# Editing a nanobody against a DUF3883 protein

A phenylalanine sits on a loop of this target, its aromatic ring among charged neighbors. The target is a DUF3883 domain-containing protein from the Terrabacteria group, possibly just one domain of it, and the binder is a 119-residue nanobody.

Target sequence: MGQSNVWYADSTSMIDFKKEVLILIKIYEKKKISRSRTSTFRQPDVELRKKIENIAIKEVIKEYSGRGFSVKSVERENLGWDLEAVHKKRKLKIEVKGLSGHNLSVELTPNEFSKMNNNKDTYRLCVVTNCLESPTLYVFLYSFEKNEWVSEDGHILSINQIISARCYT

Starting nanobody: QVQLVESGGGLVQPGGSLRLSCAASGSFFTIKEMGWYRQAPGEQRESVASMSYGDDIDYADSVKGRFTISRDNAKNTVALQMNSLKPEDTAVYYCHALVLGAFGDLDYWGQGTQVTVSS

Predicted starting complex, target first:
């Protein structure tokens, strides 16, 4: 039995719901079929989420800087990626996602996904798992052979558009 | 890691034709571009033809109209059809692949195949 998305189904009382359409791009490990019902928990604590994001960014900067890249944060420029890494004439556009858990499942805004699709040769999606304990970095790049976003150790991502609505009166 | 294997070199008379082939294999890779370089004795290695996955093709001026690069639809094999060969085309021909890596592009080279054009 699949997950059911229980919508309000009483047709006689479905009058004038205000809804916000939220468009998100869900990216997760394609080959991983989990029997676990552990969902990716959103961190409700704003301070904890910011800590995880900062840890993830530091891990990515450390990795690229250690390889000779000059790394700049461009988060505030709303470009659709967080960092730019430059070494010689190579410029990479890096999006960073931090997670407290181990499950490779992240969300992108439509702008981030658009930029990812339009910069396949230079865009890298860096996912840092287990940020609060032992951070583990996965770097995803586009495989033109497979038409998939992949990590060098063999993880493959599925990308799905998710359209959701919040209903309130 | 990527391995490139060339085939199809040999000895041919001026005006003749040869077809080179290169197959890419390995445990994991994503190829941005494949192509052919050549090196004659005492000279620097020079680009001959290249083809990206966007199907952009570049030829050296000295081979335009005589050489044609093509790709298998599986996109892991590239071929170079060489027509109207001249003695100046004598060289070792190397397959080249530009592979995307997590930390930038990586260059891979084949071992080379000899092409000799002489009477």
């Amino acid at each position: 039995m699949g997950q059911s998305n229980v919508w309000y189904a009483d047709s006689t009382s479905m009058i004038d719901f205000k809804k916000e359409v939220l468009i998100l791009i869900k990216i997760y490990e394609k080959k991983k079929i989990s029997r676990s019902r552990t969902s990716t928990f959103r961190q409700p604590d704003v301070e904890l989420r910011k800590k995880i994001e900062n840890i993830a960014i530091k891990e990515v900067i450390k990795e690229y800087s250690g390889r000779g890249f000059s790394v700049k944060s461009v988060e505030r420029e709303n470009l659709g990626w967080d960092l730019e890494a430059v070494h010689k004439k190579r410029k990479l556009k890096i999006e960073v996602k931090g997670l407290s858990g181990h499950n490779l499942s992240v969300e992108l805004t439509p702008n981030e996904f658009s930029k990812m699709n339009n910069n396949k040769d230079t865009y890298r999606l860096c996912v840092v798992t287990n940020c609060l304990e032992s951070p583990t970095l996965y770097v995803f790049l586009y495989s033109f052979e497979k038409n998939e976003w992949v990590s060098e150790d063999g993880h493959i991502l599925s990308i799905n558009q998710i359209i959701s609505a919040r209903c309130y009166t | 890691q990527v391995q490139l294997v060339e085939s199809g070199g040999g000895l041919v008379q001026p005006g003749g034709s040869l077809r080179l082939s290169c197959a890419a294999s390995g445990s994991f890779f994503t190829i941005k571009e494949m192509g052919w370089y050549r090196q004659a004795p005492g000279e620097q290695r020079e680009s001959v033809a290249s083809m990206s996955y966007g199907d952009d093709i570049d030829y050296a001026d000295s081979v335009k109209g005589r050489f044609t690069i093509s790709r298998d639809n599986a996109k892991n094999t590239v071929a170079l059809q060489m027509n109207s060969l001249k003695p100046e085309d004598t060289a070792v021909y190397y397959c080249h692949a530009l592979v995307l890596g997590a930390f930038g592009d990586l260059d891979y080279w084949g071992q080379g195949t000899q092409v000799t054009v002489s009477s």

Nothing here is measured: every structure is modelled, and every effect on binding is a computed judgment of the modelled interface. Residues are numbered sequentially along each chain, not by an antibody scheme. All edits are to the nanobody, and each variant is built on the best design so far, called the template.

Variant 1. T30H, A102R and D105Q go in together. In CDR1, T30 hydrogen-bonds to the backbone of target Y142 and F144. In CDR3, the A102 backbone bonds to target Y64, R124 and E152, while D105 grazes target R90. Think of this trio as a predicted downgrade to binding. No reliable pose emerges, and the template stays. An arginine may be too large and too positive beside target R124, though any of the three edits could be responsible.

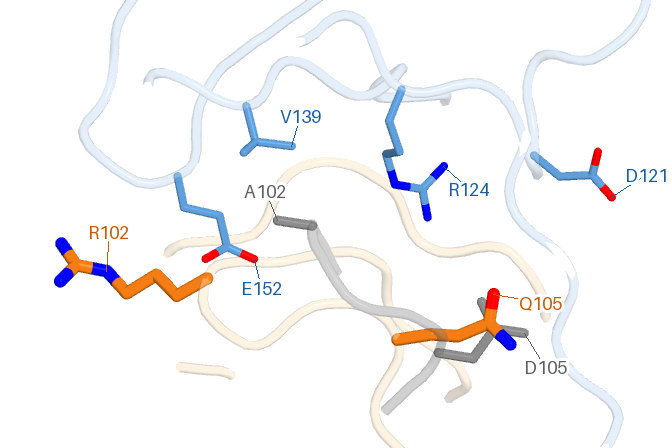
A102R and D105Q overlaid on the template pose near target D121, R124, V139 and E152, with old side chains gray, new ones orange and target residues blue. These views use one predicted model apiece and draw its polar contacts as dashes; the discussion ignores those that don't recur across predictions.

Variant 2. F28L and K32R alter CDR1, where F28 rests on target K146 and V150 and K32 just reaches target D121. With both in place, modelled binding holds roughly steady, so the template is unchanged. L28 still meets K146, and R32 forms a salt bridge with D121 but also approaches the like-charged target R90. Binder Y53 and N76 lose their contacts while F29 gains some. The gains and losses plausibly cancel.

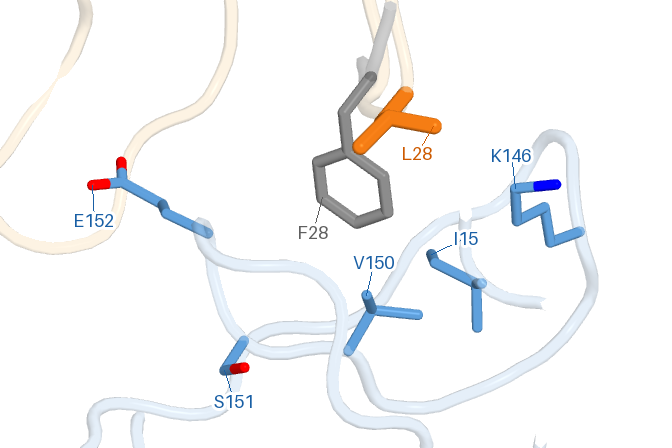
F28L with target I15, K146, V150, S151 and E152.

Variant 3. A102G and F103D change neighbors in CDR3. A102 sits against target V139, and F103 lies on the helix carrying target E63, Y64 and R67. Compared with the template, the pair produces looser predicted binding and is set aside. The model cannot place the nanobody with confidence. Glycine may slacken the loop, and aspartate trades a broad ring for a negative charge near E63.

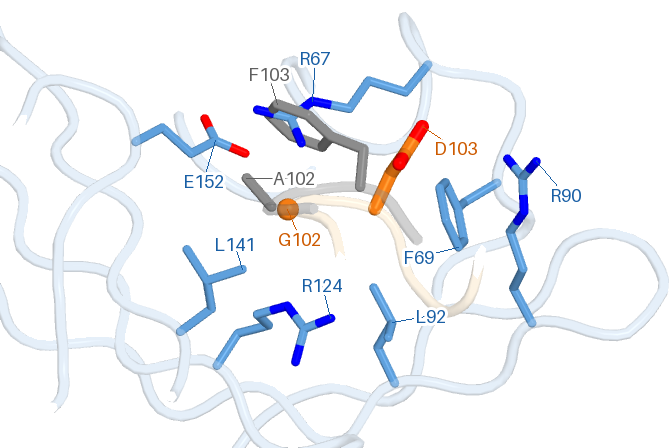
A102G and F103D with target R67, F69, R90, L92, R124, L141 and E152.

Variant 4. F28L, F29G and Y53N remove three rings. F28 contacts target K146 and V150, F29 brushes target S143 and E145, and Y53 in CDR2 leans on target F144. When you put these into the binder, predicted affinity falls, and the template stands. No dependable pose is found. Since F28L is tolerated in variant 2, the likelier causes are a floppier CDR1 or the loss of the ring against F144.

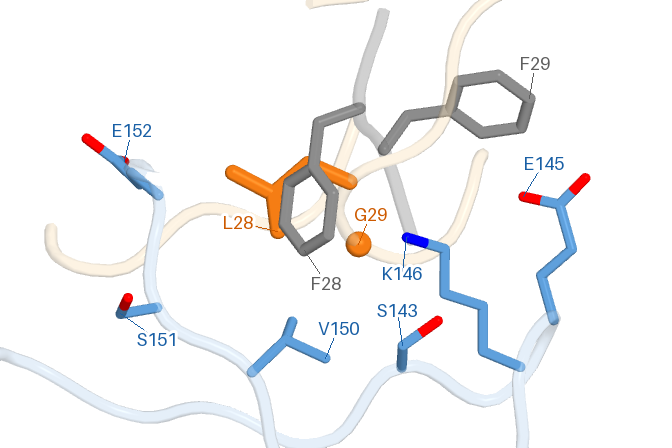
F28L and F29G with target S143, E145, K146, V150, S151 and E152.

Variant 5. F28V and F103L shrink the side chains on target K146 and V150 and on the target helix, respectively. If these are engineered in, the target is expected to find the binder a looser partner. The pose is uncertain, and neither edit is kept. Both replacements are hydrophobic, so greasiness alone seems insufficient: position 103 may need a flat ring beside target Y64.

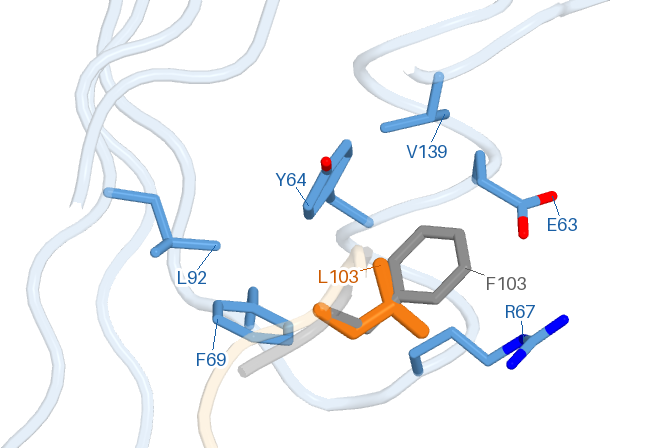
F103L with target E63, Y64, R67, F69, L92 and V139.

Variant 6. F28M and F103E revisit the same two rings, one on target K146 and V150, the other on target E63, Y64 and R67. Think of them as a downgrade to computed binding. There is no convincing pose, and the template remains. Glutamate could in principle pair with R67, but E63 may repel it. All three replacements of F103 have lost ground, although each comes with a second edit.

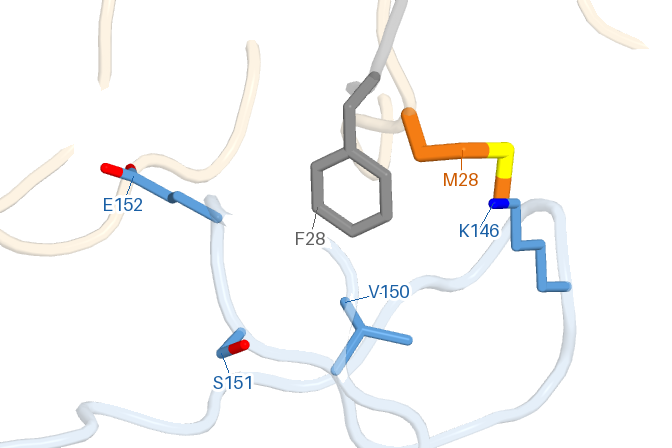
F28M overlaid on the template pose near target K146, V150, S151 and E152.

Variant 7. F29S and D105S place serines at two lightly engaged positions: F29 skims target S143 and E145, and D105 skims target R90. Binding rises sharply, per the model, and this becomes the template. S29 meets target L141 and hydrogen-bonds to target E152, while S105 bonds to R90. Binder T30 and I31 gain bonds to E145 and K32 reaches target F144, though F28 leaves target V150 and N76 lets go of E145. A smaller residue at 29 may let CDR1 settle closer, but the two edits share the credit.

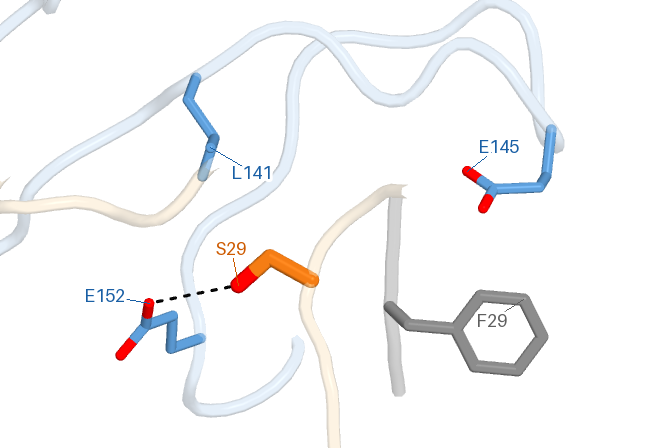
F29S with target L141, E145 and E152.

Variant 8. Next are F28I and Y53R. F28 now only grazes target E145, while Y53 lies against target F144 and E145. Relative to the template, these produce much looser predicted binding and are discarded. No trustworthy pose results. With F28 so lightly involved, the more likely cost is losing the tyrosine ring on F144, even though arginine could complement E145.

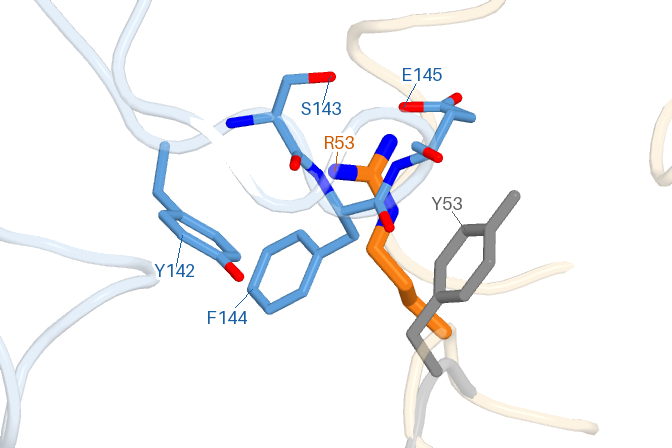
Y53R overlaid on the template pose near target Y142, S143, F144 and E145.

Variant 9. S105Y and D107I change two CDR3 residues near target R90, which S105 hydrogen-bonds to and D107 barely reaches. When you put them in, predicted affinity falls steeply, so the template holds. The model settles on no clear pose. The pair removes both a small hydrogen-bonding side chain and a negative charge beside an arginine, and this variant cannot separate those effects.

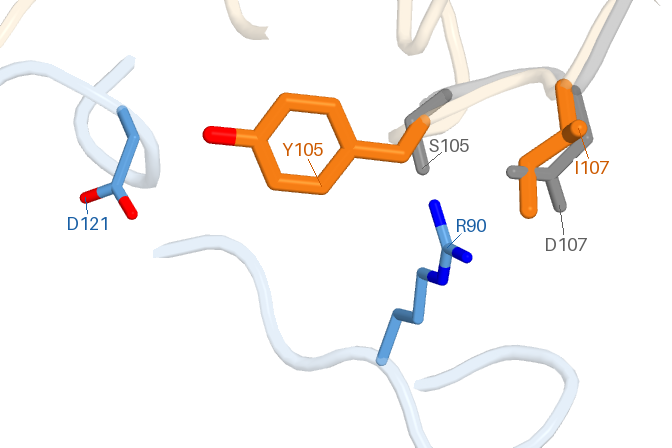
S105Y and D107I overlaid on the template pose near target R90 and D121.

Variant 10. L98F, L100A and A102V reshape CDR3. L98 brushes target R90, L100 rests on target D121, and A102 nestles against target V139 and E152. With these engineered in, the target is predicted to find the binder a far looser partner. The pose is unresolved, and the edits are dropped. Branched valine might disturb the backbone bonds at 102, or the shorter residue at 100 might leave a gap.

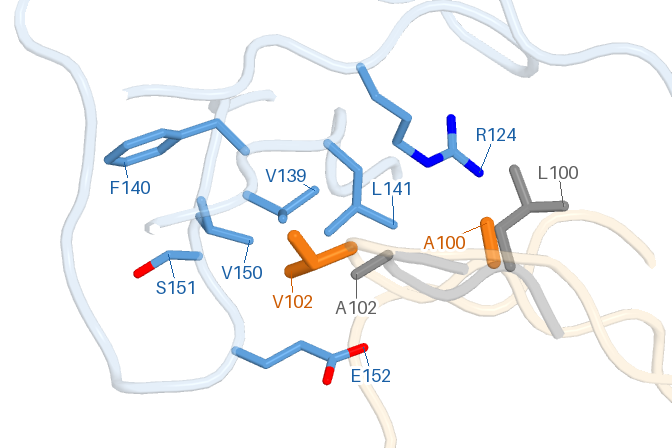
A102V and L100A overlaid on the template pose near target R124, V139, F140, L141, V150, S151 and E152.

Variant 11. T30R and Y53F act on the same target loop. T30 touches target S143 and bonds to E145 and the F144 backbone, and Y53 contacts F144 and E145. Think of this pair as a large predicted downgrade, leaving the template in place. The pose shifts: R30 lies on F144 without those bonds, F53 has no lasting contact, and binder S29, I31 and K32 each lose an interaction. Both edits remove a hydroxyl, which may help position the nanobody.

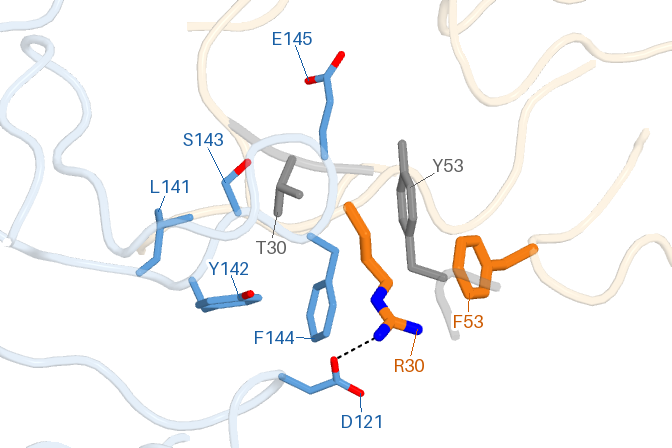
T30R and Y53F with target D121, L141, Y142, S143, F144 and E145.

Variant 12. F28H, K32Q and L98Y come together. K32 lies against target D121 and F144, while F28 and L98 only skim target E145 and R90, respectively. Modelled binding drops a long way, and nothing carries forward. With no credible pose, contacts cannot explain the result. Both variants with a ring at 98 fare badly, which could reflect crowding at the base of CDR3.

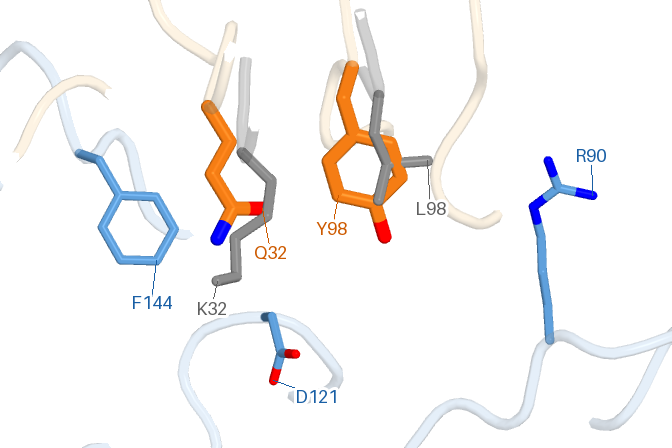
K32Q and L98Y overlaid on the template pose near target R90, D121 and F144.

Variant 13. F28T, G101I and L106E span two loops. The G101 backbone bonds to target R124, F28 grazes target E145, and L106 grazes target R90. Against the template, they produce tighter predicted binding, making this the new template. I101 keeps the R124 bond, T28 remains peripheral, and E106 has no stable contact. Binder G104 adds a backbone bond to R124 and S29 adds one to target S143. T30 takes over target L141 from S29 but loses its bonds to target F144 and E145. Isoleucine may stiffen CDR3 usefully, though no edit is isolated.

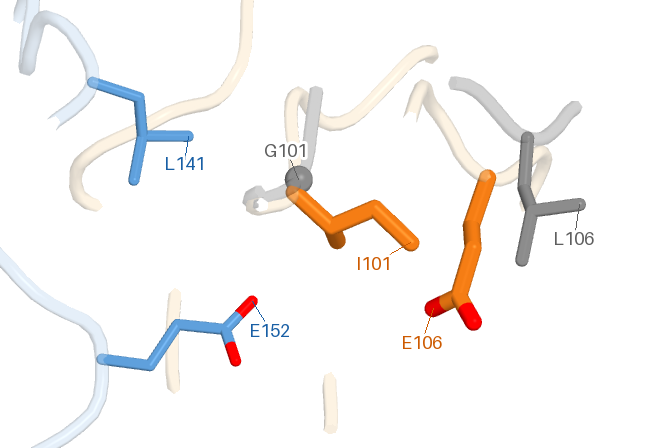
G101I and L106E with target L141 and E152.

Variant 14. K32N and S105Y replace a lysine resting on target D121 and F144 and a serine bonded to target R90. When you put them in, predicted affinity rises, and both join the template. N32 makes only glancing contact, but Y105 lies on target R90 and L92 and bonds to the D121 backbone. Binder D107 gains a salt bridge with R90, and S29 a backbone bond to target E145. S105Y also appears in variant 9, so that loss probably reflects D107I or the different template.

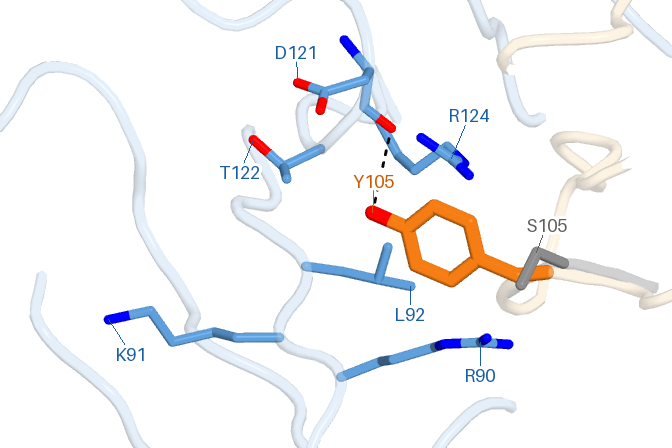
S105Y with target R90, K91, L92, D121, T122 and R124.

Variant 15. The edits are S52T, L100P and Y105S. S52 in CDR2 has no regular target contact, L100 touches target D121, and Y105 spans target R90, L92 and D121. If these are engineered in, the target is expected to find the binder a much looser partner, so the template is retained. P100 moves to target L141, S105 scarcely reaches R90, and binder S29 loses both backbone bonds. Losing the tyrosine's contacts probably matters, and proline may also bend the loop.

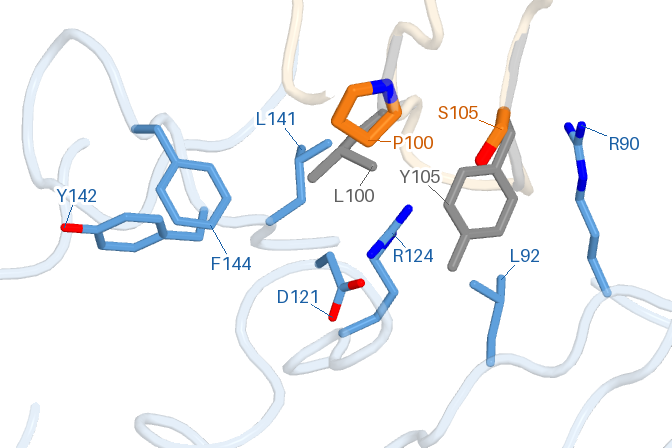
Y105S and L100P with target R90, L92, D121, R124, L141, Y142 and F144.

The best design overall is variant 14, carrying F28T, F29S, K32N, G101I, D105Y and L106E relative to the start. Its modelled interface is confident, and it is predicted to bind far better than the starting nanobody.

Final nanobody: QVQLVESGGGLVQPGGSLRLSCAASGSTSTINEMGWYRQAPGEQRESVASMSYGDDIDYADSVKGRFTISRDNAKNTVALQMNSLKPEDTAVYYCHALVLIAFGYEDYWGQGTQVTVSS

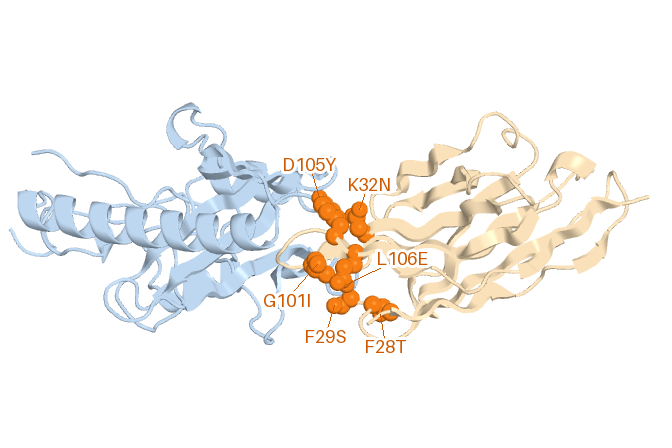
The final complex, with the target pale blue, the binder pale orange and side chains that differ from the start as orange spheres.

So what does this target want? The predictions favor a CDR3 whose backbone bonds to target R124 through positions 101 and 104, and to target Y64 and E152 through a small alanine at 102. Around that core they favor leucine at 100, phenylalanine at 103 against the target helix, tyrosine at 105 across target R90 and L92, and aspartate at 107 to pair with R90. Along target L141 to K146, they favor small polar residues at binder 29 and 30, with tyrosine at 53 on target F144.

The predictions disfavor acids or leucine at 103, bulky residues at 30 or 102, rings at 98, and replacing Y53, L100 or D107. Every variant combines edits, so these preferences are inferences about individual positions.